# Minibinder variants against ribosomal protein bL9

The target is large ribosomal subunit protein bL9 from Moorella thermoacetica.

Target sequence: MKVILTADVAKLGNRGTLVEVSEGYARNYLLPRGLAVEATAGRLKELDLEKKRREKKENQELENARRQAARLDGAVVKITTRAGETGKLFGSVTNKEIAEAIKNTFQISLDRRKIDLKEPIKALGSYEVTLKLHPTVQAHLRVQVVAEGS

Starting binder: SPYADLSRPEAEAMLKKLQKDLSDSLKELARLMAAGEPAETIKEQVDRSSEALGRVNQVSIDHFPGDKELADQLEEIFFMLHEIMMAAKAQ

Computed backbone of the complex, before any changes:
Amino acid sequence: MKVILTADVAKLGNRGTLVEVSEGYARNYLLPRGLAVEATAGRLKELDLEKKRREKKENQELENARRQAARLDGAVVKITTRAGETGKLFGSVTNKEIAEAIKNTFQISLDRRKIDLKEPIKALGSYEVTLKLHPTVQAHLRVQVVAEGS
Amino acid sequence: SPYADLSRPEAEAMLKKLQKDLSDSLKELARLMAAGEPAETIKEQVDRSSEALGRVNQVSIDHFPGDKELADQLEEIFFMLHEIMMAAKAQ
Repeated sequence: MKVILTADVAKLGNRGTLVEVSEGYARNYLLPRGLAVEATAGRLKELDLEKKRREKKENQELENARRQAARLDGAVVKITTRAGETGKLFGSVTNKEIAEAIKNTFQISLDRRKIDLKEPIKALGSYEVTLKLHPTVQAHLRVQVVAEGS
Repeated sequence: SPYADLSRPEAEAMLKKLQKDLSDSLKELARLMAAGEPAETIKEQVDRSSEALGRVNQVSIDHFPGDKELADQLEEIFFMLHEIMMAAKAQ
């Protein structure tokens, strides 16, 4: 009978180890004491496929984030908007406008939640915005907000 | 658990009874192995001993959860029976 250890068992191995044991050992000791769970053939195959799928997805996400950072880090995007004589915007520039500018400039569809903007931009100027592309990958984008007709 | 409602004195008496049943079962296993009995006979007695040991283990869980010496002793016997079963299955 194959079981997966849910705790360290000195004679068998560490938590998370797949081991083969007699049925009596499993059913009369390991399972009742909560030291293991049954590892059926179907469960083993599913767990292996899920592990491989998760690892591949995680690696692809990290690789994608690194490629995006290589294109976006230190880059400049321009946002043209209406402003008054003092340089105040009639509206504001939010994560939405920045995401659209990134898509238009680089053909990268970026989730607005990955753009670290504490408050909407309300004046013309140059702003540095942090893009949190992955927990371990960041890029710094320069956003230039310019007046319409420039 | 069939033992959950025992008083402390009842649990101690039950433990002694079940330990004696286990000891008798393990002596029979040792006798069969020393006599060179067929693997199928050994496997049947290992199963009976494992069930006897399981009853001791259940009383240990229900009434003596802090008794580490008892728990360690039970683990050693469970592992011994596991090894005998695995060897008997391999021939």

All structures here are predicted, and every binding outcome is computed from them rather than measured.

## 1. E51S

Binder residue E51, on helix 2, only grazes the target's N28. In the predictions, E51S appears to be neutral, so the starting design remains the current lead. Serine makes the same marginal contact, which suggests that the glutamate contributes little.

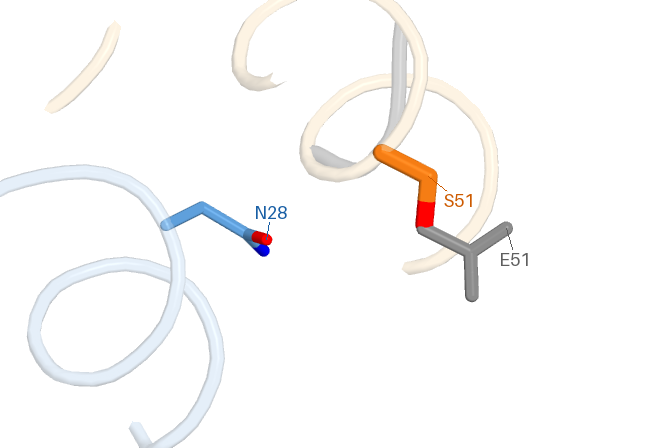
E51S beside target N28, with the old side chain in gray, the new one in orange and target residues in blue. Here and below, any dashes link polar atoms that lie close in one sampled model; the text counts only contacts that most of the models share.

## 2. S60A

S60, further along binder helix 2, hydrogen bonds to target R33. With S60A, predicted binding stays put, and the mutation is not kept. Alanine has no hydroxyl and just brushes R33. The bond seems dispensable, perhaps because binder N57 and I61 also engage that arginine.

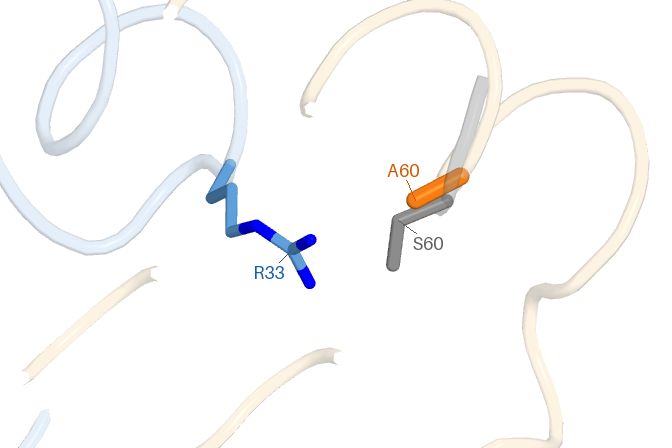
S60A beside target R33.

## 3. E75I

E75, on binder helix 3, rests against target Y29. For binding to the target, E75I is predicted to be detrimental. The variant cannot be placed reliably on the target, so no contacts explain the loss. Isoleucine's branching close to the backbone may fit poorly here.

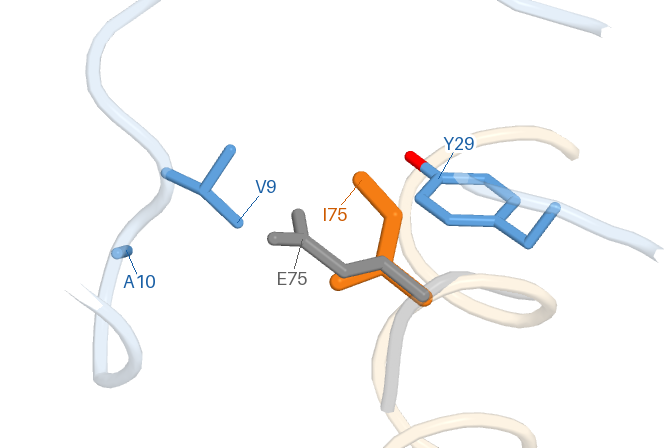
E75I with target V9, A10 and Y29.

## 4. H82I

H82, on binder helix 3, lies against target V21 and Y25 and hydrogen bonds to the backbone of S22. The binder with H82I is expected to bind less avidly than the current lead. Its position on the target is uncertain. One plausible cause is that an all-hydrocarbon side chain cannot supply the bond to S22.

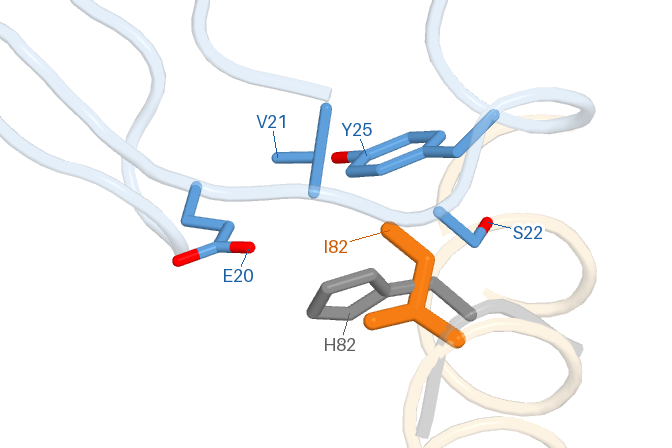
H82I laid onto the earlier design's pose, with target E20, V21, S22 and Y25.

## 5. H82N

H82N puts a small amide in place of the same histidine, which contacts target V21, S22 and Y25. The mutation appears neutral in the modelling, and H82 stays. Asparagine gives up V21 but still meets Y25, keeps the bond to the S22 backbone and adds another to that serine. Set beside isoleucine, this suggests that hydrogen bonding matters more here than the ring does.

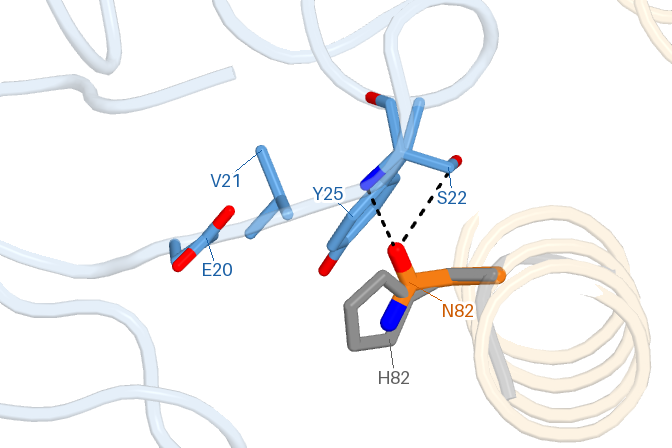
H82N with target E20, V21, S22 and Y25.

## 6. A71D

A71, on binder helix 3, makes only glancing contact with target Y29 and R33. With A71D, predicted binding goes up, and this variant becomes the current lead. The aspartate forms a salt bridge with R33. The gain likely comes from putting a negative charge within reach of the positive arginine, where a methyl group offers little.

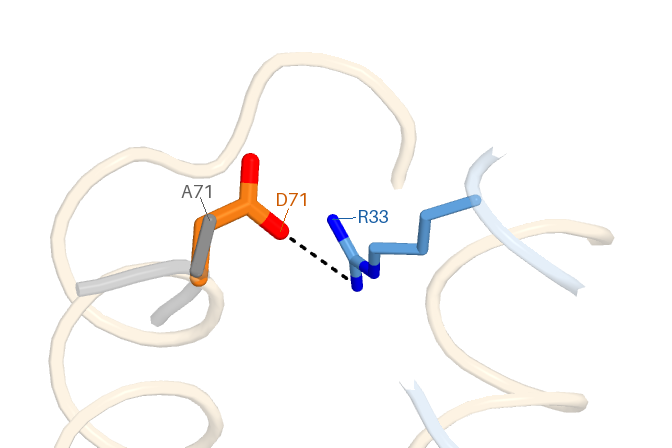
A71D beside target R33.

## 7. F78Y

F78, on binder helix 3, sits against target Y25, N28 and Y29. For modelled binding, F78Y is strongly detrimental. No dependable bound arrangement emerges, so the cause is a matter of inference. Tyrosine adds only a hydroxyl, and the site may have no room for a longer side chain or no partner for a buried polar group.

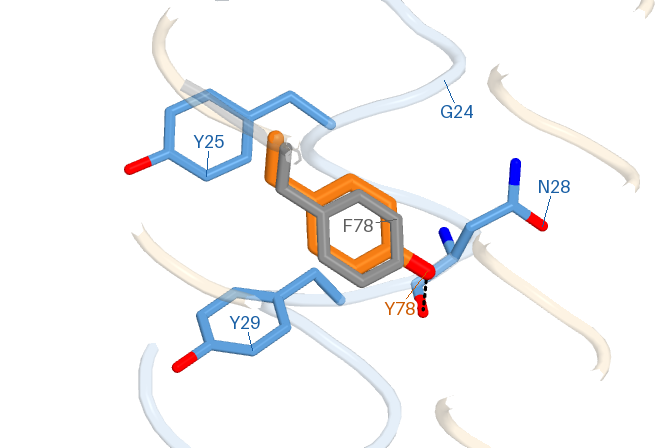
F78Y with target G24, Y25, N28 and Y29.

## 8. S50N

S50, on binder helix 2, hydrogen bonds to target N28. The S50N variant is predicted to bind less avidly than the current lead. Asparagine leans on target G24 and makes no bond to N28. In this lead, the short serine may offer a hydrogen bonding geometry that the amide cannot reproduce.

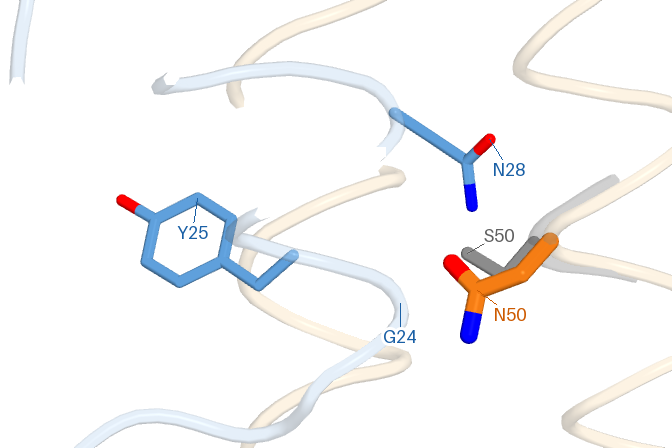
S50N with target G24, Y25 and N28.

## 9. S50Y

S50Y replaces the same serine, the partner of target N28, with a large aromatic residue. In the computation, it appears to compromise binding. Tyrosine hydrogen bonds to target S22 and covers G24 and Y25, but the N28 bond is again missing. In this background, the broader contact apparently does not make up for what serine provides.

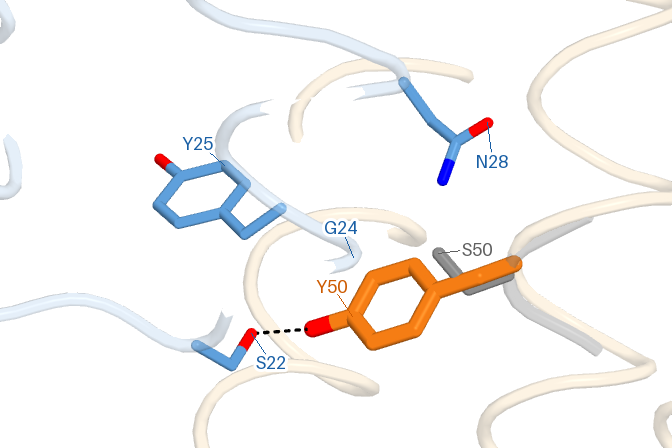
S50Y with target S22, G24, Y25 and N28.

## 10. F78A

F78A removes the binder ring that contacts target Y25, N28 and Y29. Predicted binding goes up sharply, and A71D+F78A becomes the current lead.

Alanine still touches both tyrosines, though no longer N28, and binder S50 gains a hydrogen bond to the backbone of target G24. A likely reading is that phenylalanine crowds the interface, while a methyl group lets the helices settle against the target. That would also fit the large loss with the still bigger tyrosine.

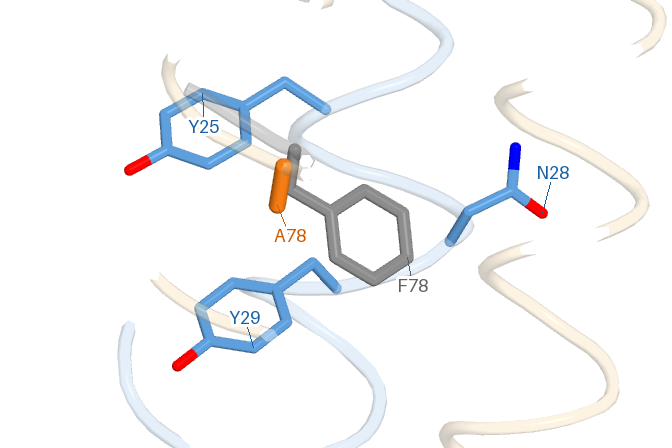
F78A with target Y25, N28 and Y29.

## 11. E75P

In the current lead, binder E75 still lies against target Y29. For predicted binding, E75P is neutral, and it is not carried forward. Proline preserves the Y29 contact, so the negative charge seems unnecessary here. Proline usually strains a helix, however, and a neutral binding prediction says little about folding stability.

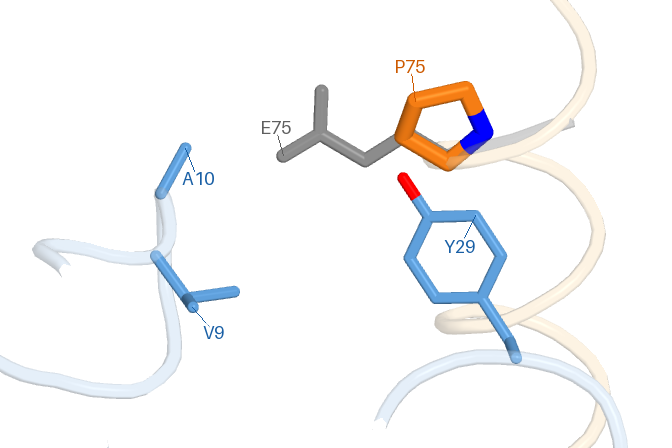
E75P with target V9, A10 and Y29.

## 12. L53F

L53, on binder helix 2, scarcely reaches target Y29. The binder with L53F is expected to bind about as avidly as the current lead, which stays unchanged. Phenylalanine presses against target N28 and Y29, but binder S50 loses its bond to the target's G24 backbone and binder N57 no longer packs against target R33. The gains and losses may cancel.

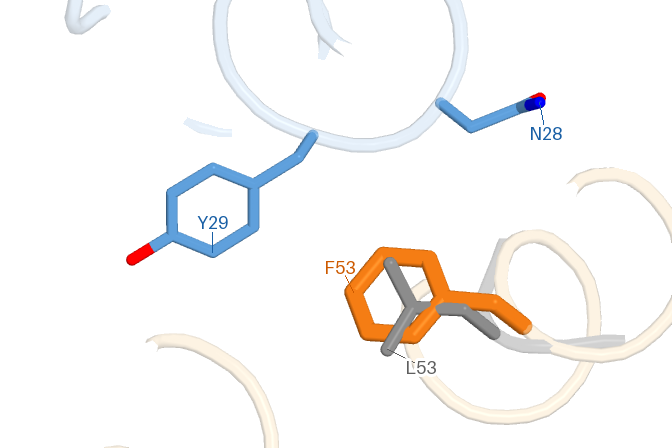
L53F with target N28 and Y29.

## 13. S50Q

Binder S50 now hydrogen bonds to the backbone of target G24, and to target N28 through both its side chain and its backbone. S50Q appears neutral in the predictions, so serine stays.

Glutamine trades those bonds for packing against target G24 and Y25, while binder L53 comes to rest on target Y29. This packing may compensate. Asparagine and tyrosine are tested only with F78 present, so their poorer showing could reflect the background as well as the side chain.

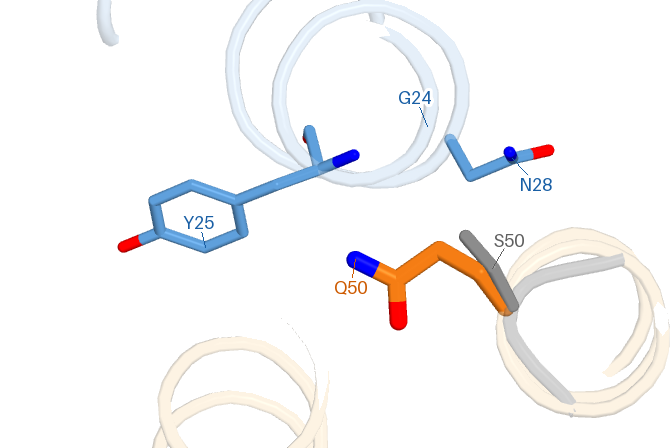
S50Q with target G24, Y25 and N28.

## 14. E75F

E75F swaps the binder glutamate that contacts target Y29 for an aromatic ring. Computed binding holds steady, and the current lead is retained. Phenylalanine touches target A10 as well as Y29, and binder E76 gains a salt bridge with target K11. The contacts do not explain why these additions bring no clear benefit. Hydrophobicity alone seems unlikely to account for the isoleucine result, although that variant has a different background.

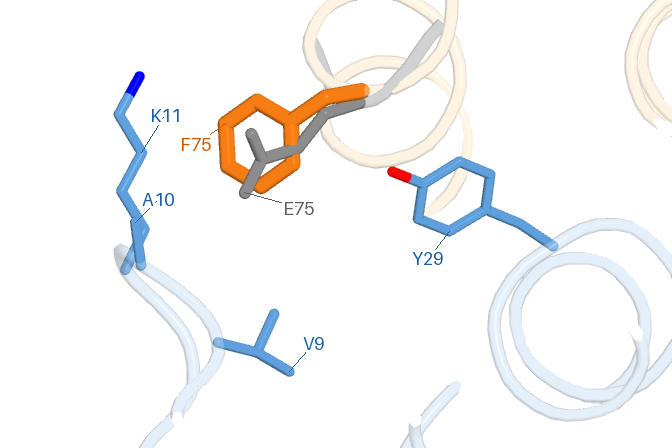
E75F with target V9, A10, K11 and Y29.

## 15. E51R

E51R reverses the charge of a binder residue that only skims target N28. For binding to the target, it is predicted to be neutral, and it is not adopted. Arginine remains just as peripheral, while binder S50 loses its bond to the target's G24 backbone and a bond to N28. As with S50Q, this lead seems able to spare those bonds.

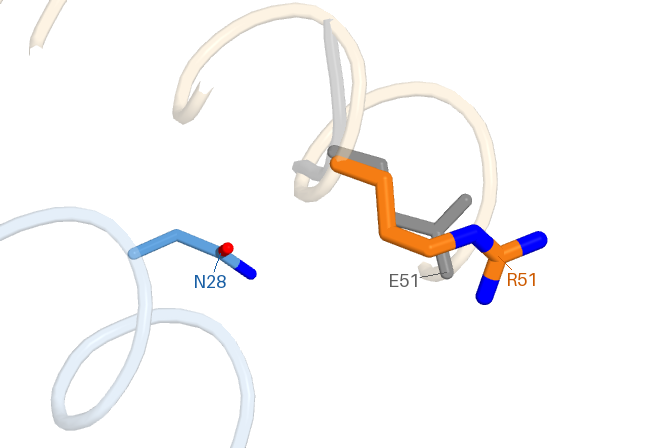
E51R beside target N28.

## Final design and target preferences

The best design overall is A71D+F78A, predicted to bind far better than the starting binder, with a confidently modelled interface.

Final sequence: SPYADLSRPEAEAMLKKLQKDLSDSLKELARLMAAGEPAETIKEQVDRSSEALGRVNQVSIDHFPGDKELDDQLEEIAFMLHEIMMAAKAQ

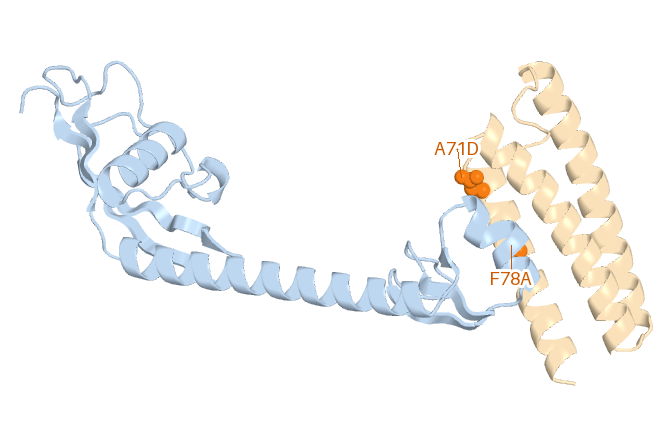
The whole final complex, with the target in pale blue, the binder in pale orange and the side chains changed by A71D+F78A as orange spheres.

The predictions favor a binder whose helices 2 and 3 fit closely around target Y25, N28, Y29 and R33. The clearest preferences are a small side chain at binder position 78, facing the two tyrosines, and an aspartate at 71 to pair with R33. Position 82 favors a polar residue that can bond to the target's S22 backbone, with histidine and asparagine serving about equally. At 50, nothing tested beats serine, though glutamine matches it once A78 is present.

Binder N57 hydrogen bonds to target N28 and R33, and binder I61 lies against P32 and R33. On helix 3, F79 contacts target K11, L12 and Y25, while M85 and M86 meet target S22. These binder positions are never varied, so their preferences remain open. Positions 51, 53 and 60 tolerate the mutations tried, and 75 accepts proline or phenylalanine in the final background.

The predictions argue most strongly against aromatic bulk at 78. In the backgrounds tested, they also disfavor isoleucine at 75 or 82 and asparagine or tyrosine at 50. Overall, they favor an uncrowded fit and well-placed polar groups over larger side chains that simply touch more of the target.